Tuning a minibinder for a MOSC domain-containing protein

The target is a MOSC domain-containing protein from Actinomycetota, or possibly one domain of it. Its site is built largely from loops and helices, mixing charged side chains with a few nonpolar ones.

Target sequence: MGELLEIWLKENHGQPMVPLTEAEVRAGEGIKDSAKEPHADRQVTVLSKESWEAAISSIGESVDPKERRANFIVSGVTLEETVGKILQIGELKIEVTGETVPCKLMNEVSEGLREALKPSWRGGITGSVINDCLVKKGDPVSWL

Starting binder, 82 residues: GDLMTPEEAARALDNPALLEAGIDQLVILRDDAHNHGPIPPDSPSGRLLRRVARLLKDDPNSEQAKRIKAEVGASLFEDYAQ

Predicted structure:
Amino acid sequence: MGELLEIWLKENHGQPMVPLTEAEVRAGEGIKDSAKEPHADRQVTVLSKESWEAAISSIGESVDPKERRANFIVSGVTLEETVGKILQIGELKIEVTGETVPCKLMNEVSEGLREALKPSWRGGITGSVINDCLVKKGDPVSWL
Amino acid sequence: GDLMTPEEAARALDNPALLEAGIDQLVILRDDAHNHGPIPPDSPSGRLLRRVARLLKDDPNSEQAKRIKAEVGASLFEDYAQ
């Protein structure tokens, strides 16, 4: 059984993500009060803490996972090759739409980080929100 | 800020009075690529990124190229130059 460790809101483009202890999530949209996105099919992103730690360890660094700018940081689940599966966080259901493929911008965070994030979907997943609900840090995480 | 279309952003980047607004849209696209993964190169936004990649290559000392490198960085556009 996995756990929701951190919730991060993109309130404004290009600005630091805002940490939340709980978040209202809206079906078809994502976290309430999120900045308007140019592409509607990537409503939320999820990062595995274990995958992040493996990546930064492989390049000898210590970088906070918030630098990935994912909405949900989770532990205790495997995100690799999960397109079409439904991730449950508390009552929230997220259909996985793809890998959050690391781009060259990750190397501005730390040299070598893009390549370190490529294996095993370490960069996380994108998803579509199925239902309205509230999520809180500590909520259980599992695959349906 | 408010979203503009990729076509509006391209025009803004060529207009000194609107350059800041055009650059703001590139920051939005950079943030989107950072948070969600690469923008498809054949999408309207991807075509804008390819246009900027070409500008940075062909006219690197122009005002817009200098401002884009300073305010957005070059890394976003590297995958679109090819």

Every structure and binding effect described here is computed, not measured.

The binder's helix 2 faces target K10, H13, E37, R42 and R69, the following loop meets target V101 and C103, and helix 5 lies against target K104, L105, E108 and R114. Every mutation is made in the binder, starting from the best design so far, called the incumbent.

Trial 1. Problem: If the incumbent acquires D31E+D32N+E78D, which way does binding move? Solution: Downward, the prediction says. The original acids form salt bridges: D31 with target K10 and R69, D32 with target R42, and E78 with target K104. The variant cannot be placed reliably, but altered reach or lost charge may spoil these pairings.

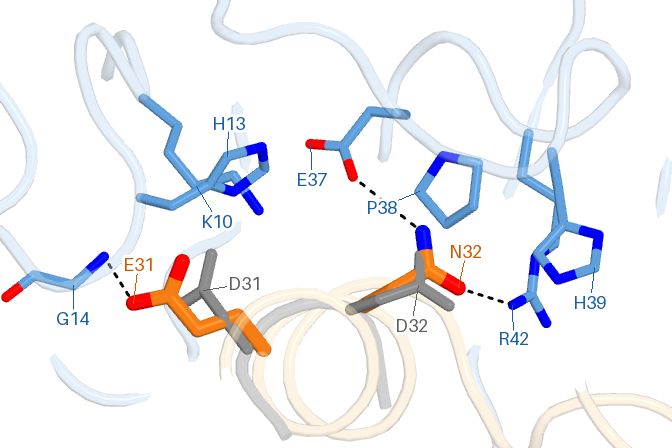
D31E and D32N near target K10, H13 and R42, with old side chains gray, new ones orange and target residues blue. The close-ups each come from a single predicted structure, whose polar contacts are dashed; a bond that most other predictions lack is treated as absent in the text.

Trial 2. Problem: What would you expect from H34V+H36D+E78W? Solution: Expect much weaker predicted binding. Binder H34 hydrogen-bonds to target E67 and R68, while binder H36 rests against target E37 and R42. The new contacts are uncertain. Aspartate could repel target E37, and tryptophan cannot keep the salt bridge to target K104.

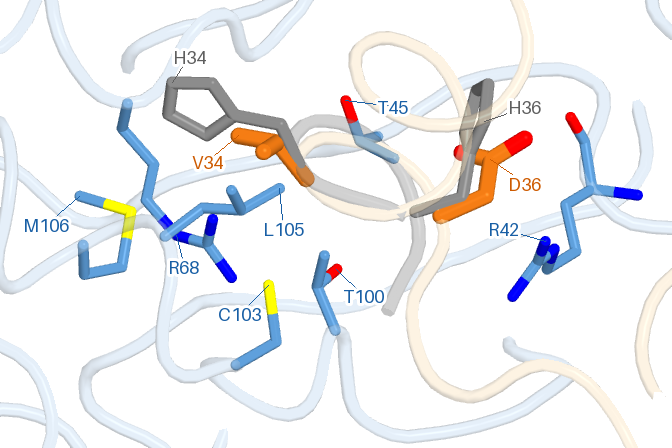
H36D and H34V overlaid on the earlier pose, near target R42, R68 and L105.

Trial 3. Problem: After D31T+H36L+E78N, does the binder hold on more or less avidly? Solution: Far less avidly, as modelled. No dependable arrangement emerges. Two acids that paired with basic target residues become neutral, and leucine may suit the charged surroundings of binder H36 poorly.

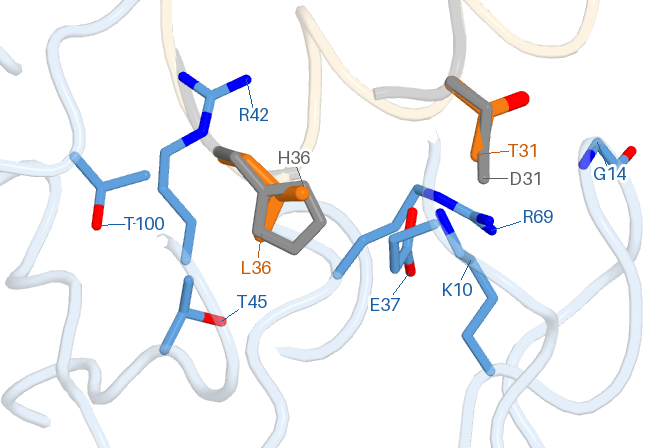
H36L and D31T overlaid on the earlier pose, near target K10, E37 and R42.

Trial 4. Problem: Does D31W+G37E disrupt association? Solution: Yes, severe disruption is predicted, with no clear binding geometry. Tryptophan cannot replace binder D31's salt bridges. Binder G37 only grazes target R42, T100 and V101, but its loop may need glycine's flexibility.

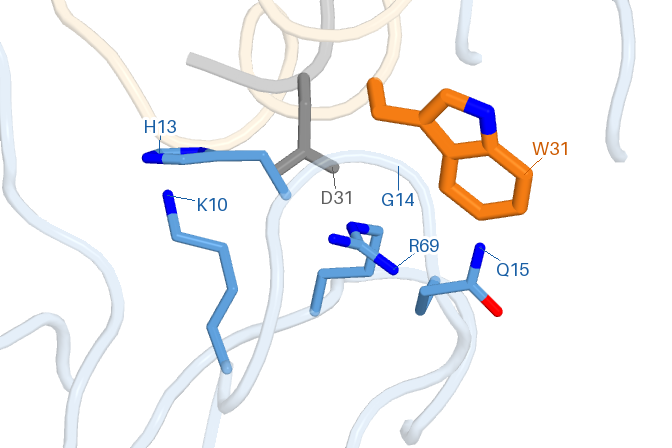
D31W beside target K10, H13 and R69.

Trial 5. Problem: Suppose the incumbent takes on N35E+S45Q+D79Y: where does binding go? Solution: Sharply downward in the model. Binder N35 hydrogen-bonds to target R69, binder S45 has no lasting contact, and binder D79 pairs with target K104 and R114. Losing that acid is a plausible cause, though the variant's placement is unresolved.

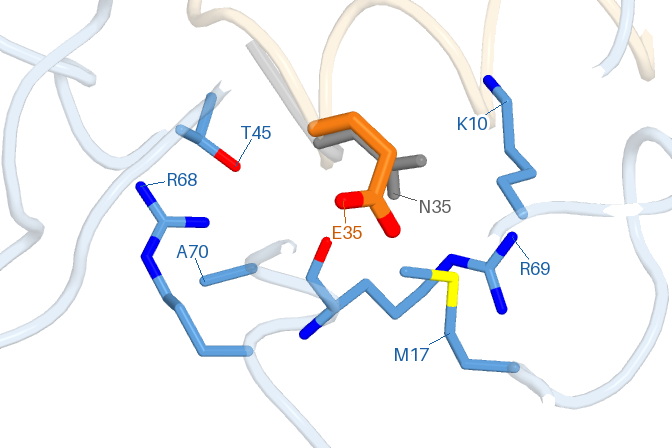
N35E overlaid on the earlier pose, near target K10 and R69.

Trial 6. Problem: What should N35Y+S75N do against the target? Solution: Weaker binding is expected. The original side chains hydrogen-bond to target R69 and E108, respectively. Tyrosine may be too bulky here, but there is no trustworthy structure to check.

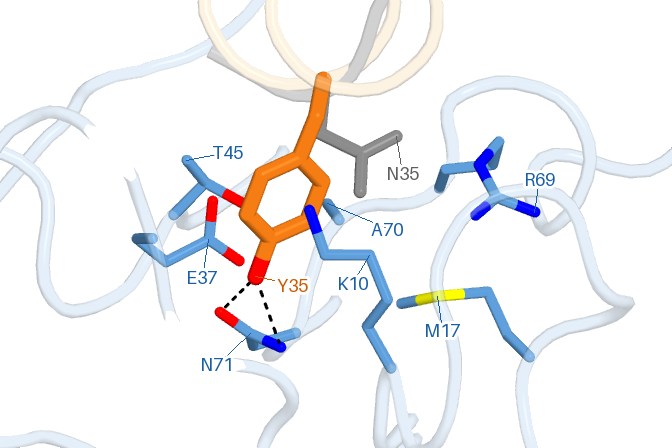
N35Y among target K10, T45 and R69.

Trial 7. Problem: With R30F+D32E+L76F, is binding more or less avid? Solution: Less avid, by computation. Binder R30 and L76 both lean on target L105, and binder D32 lies near target E37. Two rings might crowd that leucine, and a longer acid might increase repulsion, though the new geometry is unsettled.

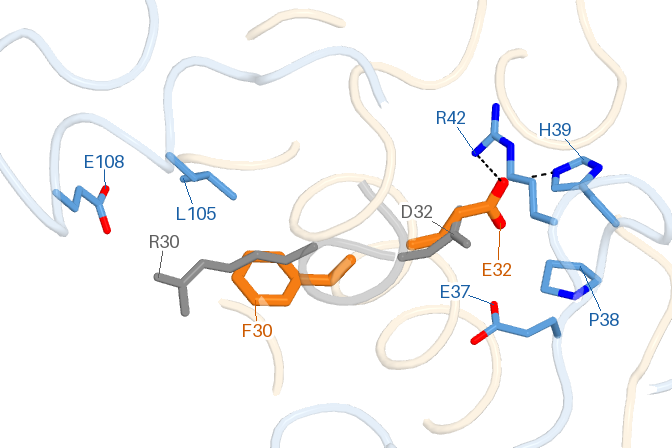
D32E and R30F with target E37, R42 and L105.

Trial 8. Problem: Is association disrupted by D32H+G37E? Solution: Yes, it is predicted to weaken. The binder gives up the acid paired with target R42 and, again, its loop glycine. Either could matter, and the new side chains cannot be located with confidence.

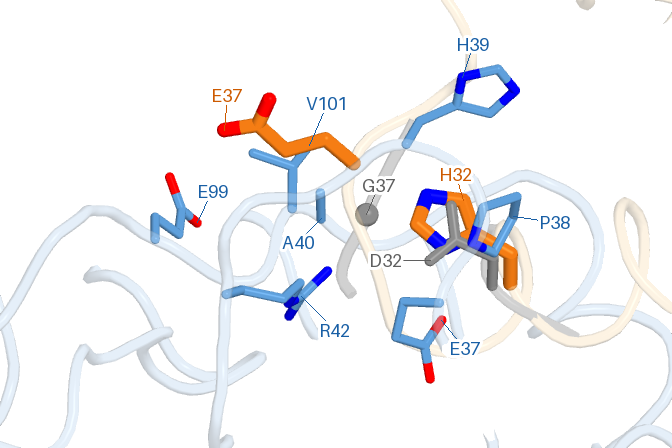
Binder D32H and G37E near target E37, H39, R42 and V101.

Trial 9. Problem: In which direction would N35Q+E78Y+D79A move binding? Solution: Steeply downward, according to the calculation. Binder N35, which bonds to target R69, is lengthened, and both acids facing target K104 disappear. Helix 5 may lose its electrostatic hold, although no reliable complex shows this.

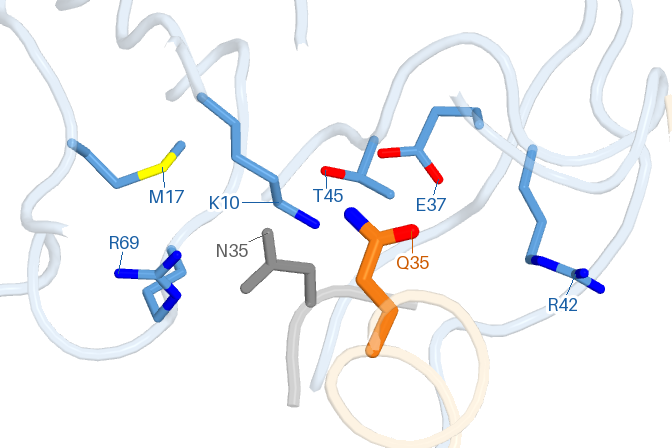
N35Q near target K10, R42 and R69.

Trial 10. Problem: What would you expect of N35L+S75K? Solution: Expect a large fall in modelled binding. Leucine cannot reproduce the side-chain hydrogen bond to target R69, and lysine replaces the serine bonded to target E108. With the binder's position uncertain, the cause remains open.

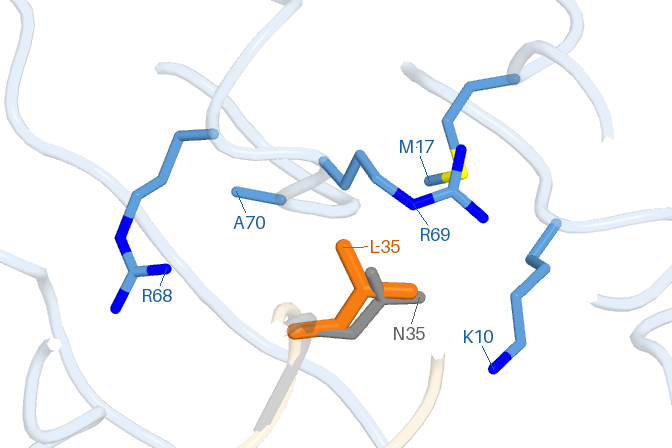
N35L overlaid on the earlier pose, near target K10, M17 and R69.

Trial 11. Problem: Does H34A+E78Y make binding more or less avid? Solution: Less avid, the model suggests, without settling on an arrangement. Alanine removes the ring that lies against target R69 and bonds to target E67's backbone, while tyrosine removes a charge facing target K104. Either loss could contribute.

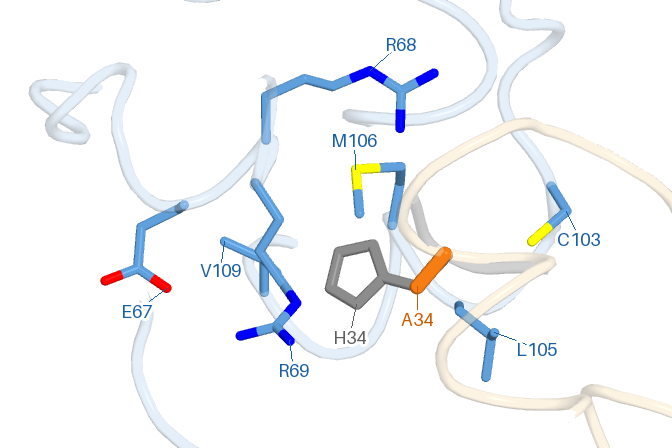
H34A beside target E67, R68 and R69.

Trial 12. Problem: Does H34Q+P38M disrupt association? Solution: No, predicted association improves, and this variant becomes the incumbent. Binder Q34 loses the bond to target E67, keeps contact with target R68 and R69, and reaches target L105. Binder M38 still touches target V101 and C103 and adds a backbone-to-backbone hydrogen bond with V101, plausibly because methionine has the backbone NH that proline lacks. Elsewhere, binder E78 and D79 lose their salt bridges to target K104, though D79 now bonds to its backbone. Neither mutation can be credited alone.

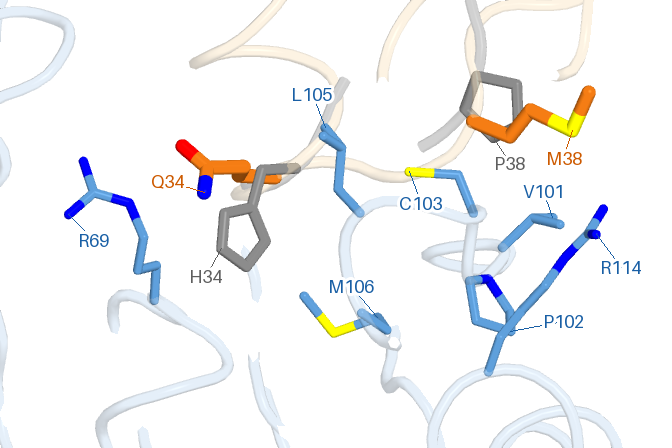
H34Q and P38M with target R69, V101, C103 and L105.

Trial 13. Problem: If the incumbent acquires I28Y+N35D+S75K, where does binding move? Solution: Strongly upward in the prediction, and all three mutations are carried forward. Binder D35 turns asparagine's contacts with target K10 and R69 into salt bridges, while binder D31 lets go of K10. Binder Y28 keeps isoleucine's contact with target H13 but not with target P38. Binder K75 lies along target L105 and E108 without serine's hydrogen bond. A short acid between two bases is an appealing explanation, but it is not isolated. Both N35E and S75K appear in earlier losing combinations, so side-chain length and accompanying mutations may matter.

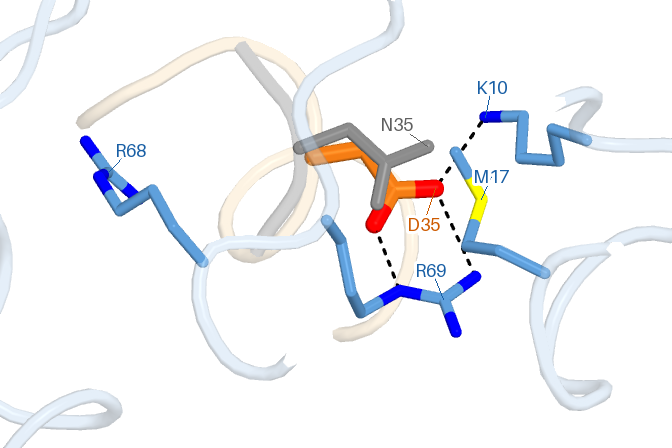
N35D with target K10 and R69.

Trial 14. Problem: What should follow from D79S? Solution: Expect far weaker computed binding. Binder D79 touches target C103, bonds to target K104's backbone and forms a salt bridge with target R114. Serine merely brushes K104, and binder H36 and M38 also lose contacts. This suggests that the aspartate steadies the wider interface.

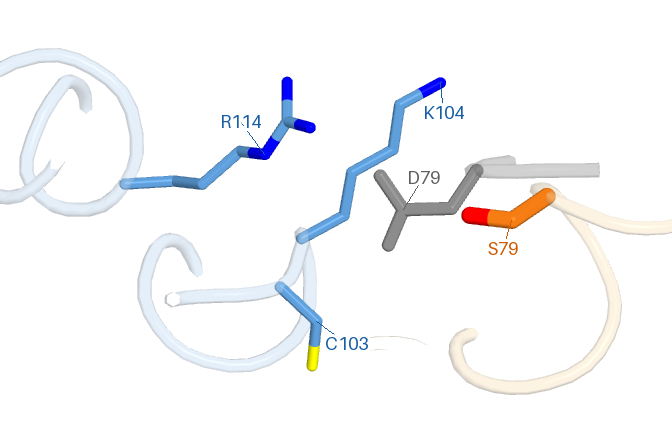
D79S near target C103, K104 and R114.

Trial 15. Problem: After H36R, does the binder bind more or less avidly? Solution: More avidly, as predicted, so the incumbent takes this mutation. Arginine retains histidine's contacts with target E37, H39 and R42. It also reaches target T45, forms a salt bridge with E37 and bonds to R42's backbone. Its length and positive charge appear to suit this spot. Binder D31 gains a salt bridge to target K10 and a hydrogen bond to target H13.

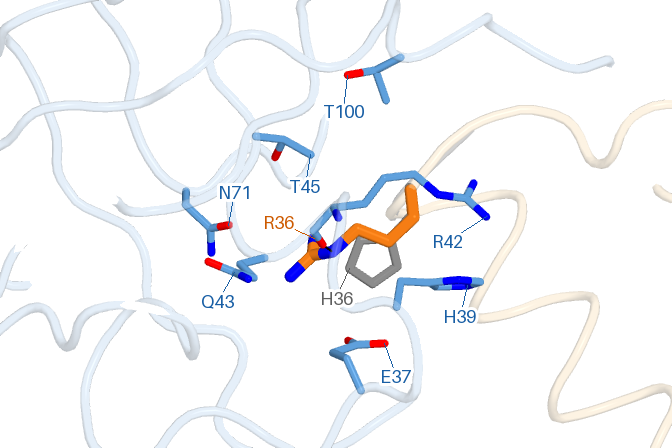
H36R among target E37, H39, R42 and T45.

Trial 16. Problem: Does R30D disrupt association? Solution: Yes, heavily in the model, which finds no secure placement. Binder R30's contact with target L105 does not by itself explain so large an effect. Another acid beside binder D31 and D32 might destabilize helix 2.

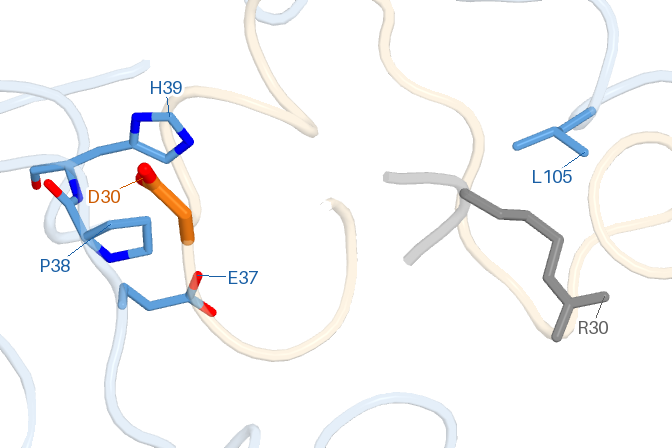
R30D overlaid on the earlier pose, with target E37, H39 and L105.

Trial 17. Problem: Which way would D79M send binding? Solution: Far downward, by prediction. Methionine nestles against target C103, K104 and L105, but loses the hydrogen bond to K104's backbone and the salt bridge to target R114. Binder R30 and D32 also lose contacts. Nonpolar contact seems a poor substitute for aspartate's polar bonds.

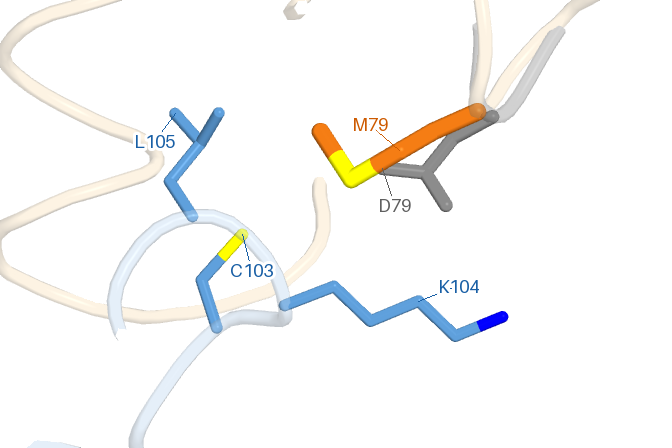
D79M near target C103, K104 and L105, with the old binder overlaid on the new pose.

The best design comes from trial 15 and carries I28Y+H34Q+N35D+H36R+P38M+S75K. It has a confidently modelled interface and is predicted to bind far better than the start.

Final sequence: GDLMTPEEAARALDNPALLEAGIDQLVYLRDDAQDRGMIPPDSPSGRLLRRVARLLKDDPNSEQAKRIKAEVGAKLFEDYAQ

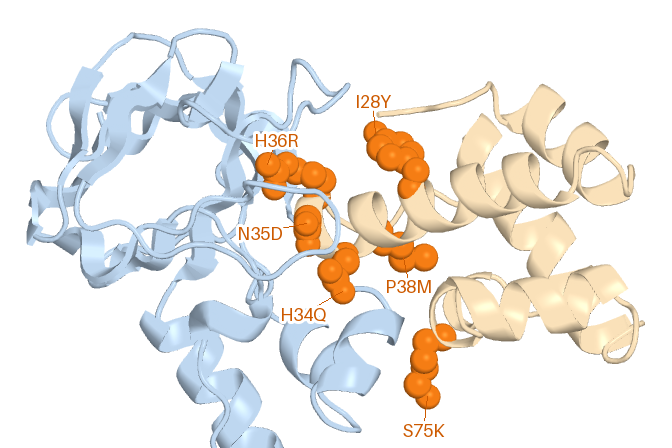
The final complex, target pale blue and binder pale orange, with side chains that differ from the start as orange spheres.

The predictions favor a binder that matches this target's charges locally. Single mutations give the clearest support: aspartate at binder position 79 for target R114 and the K104 backbone, arginine at 36 for target E37 and the R42 backbone, and arginine over aspartate at 30, beside target L105.

Combined mutations more tentatively favor short acids at binder positions 31 and 35, facing target K10 and R69, glutamine at 34 against target R69, and a nonpolar residue with a free backbone NH at 38, beside target V101 and C103. Binder Y28, K75, L76 and E78 add contacts whose separate value is untested.

The predictions argue against removing the acid at binder position 79 or introducing one at 30. Less certainly, they disfavor bulky or nonpolar replacements at 31 and 35, aspartate or leucine at 36, and glutamate in place of the loop glycine at 37.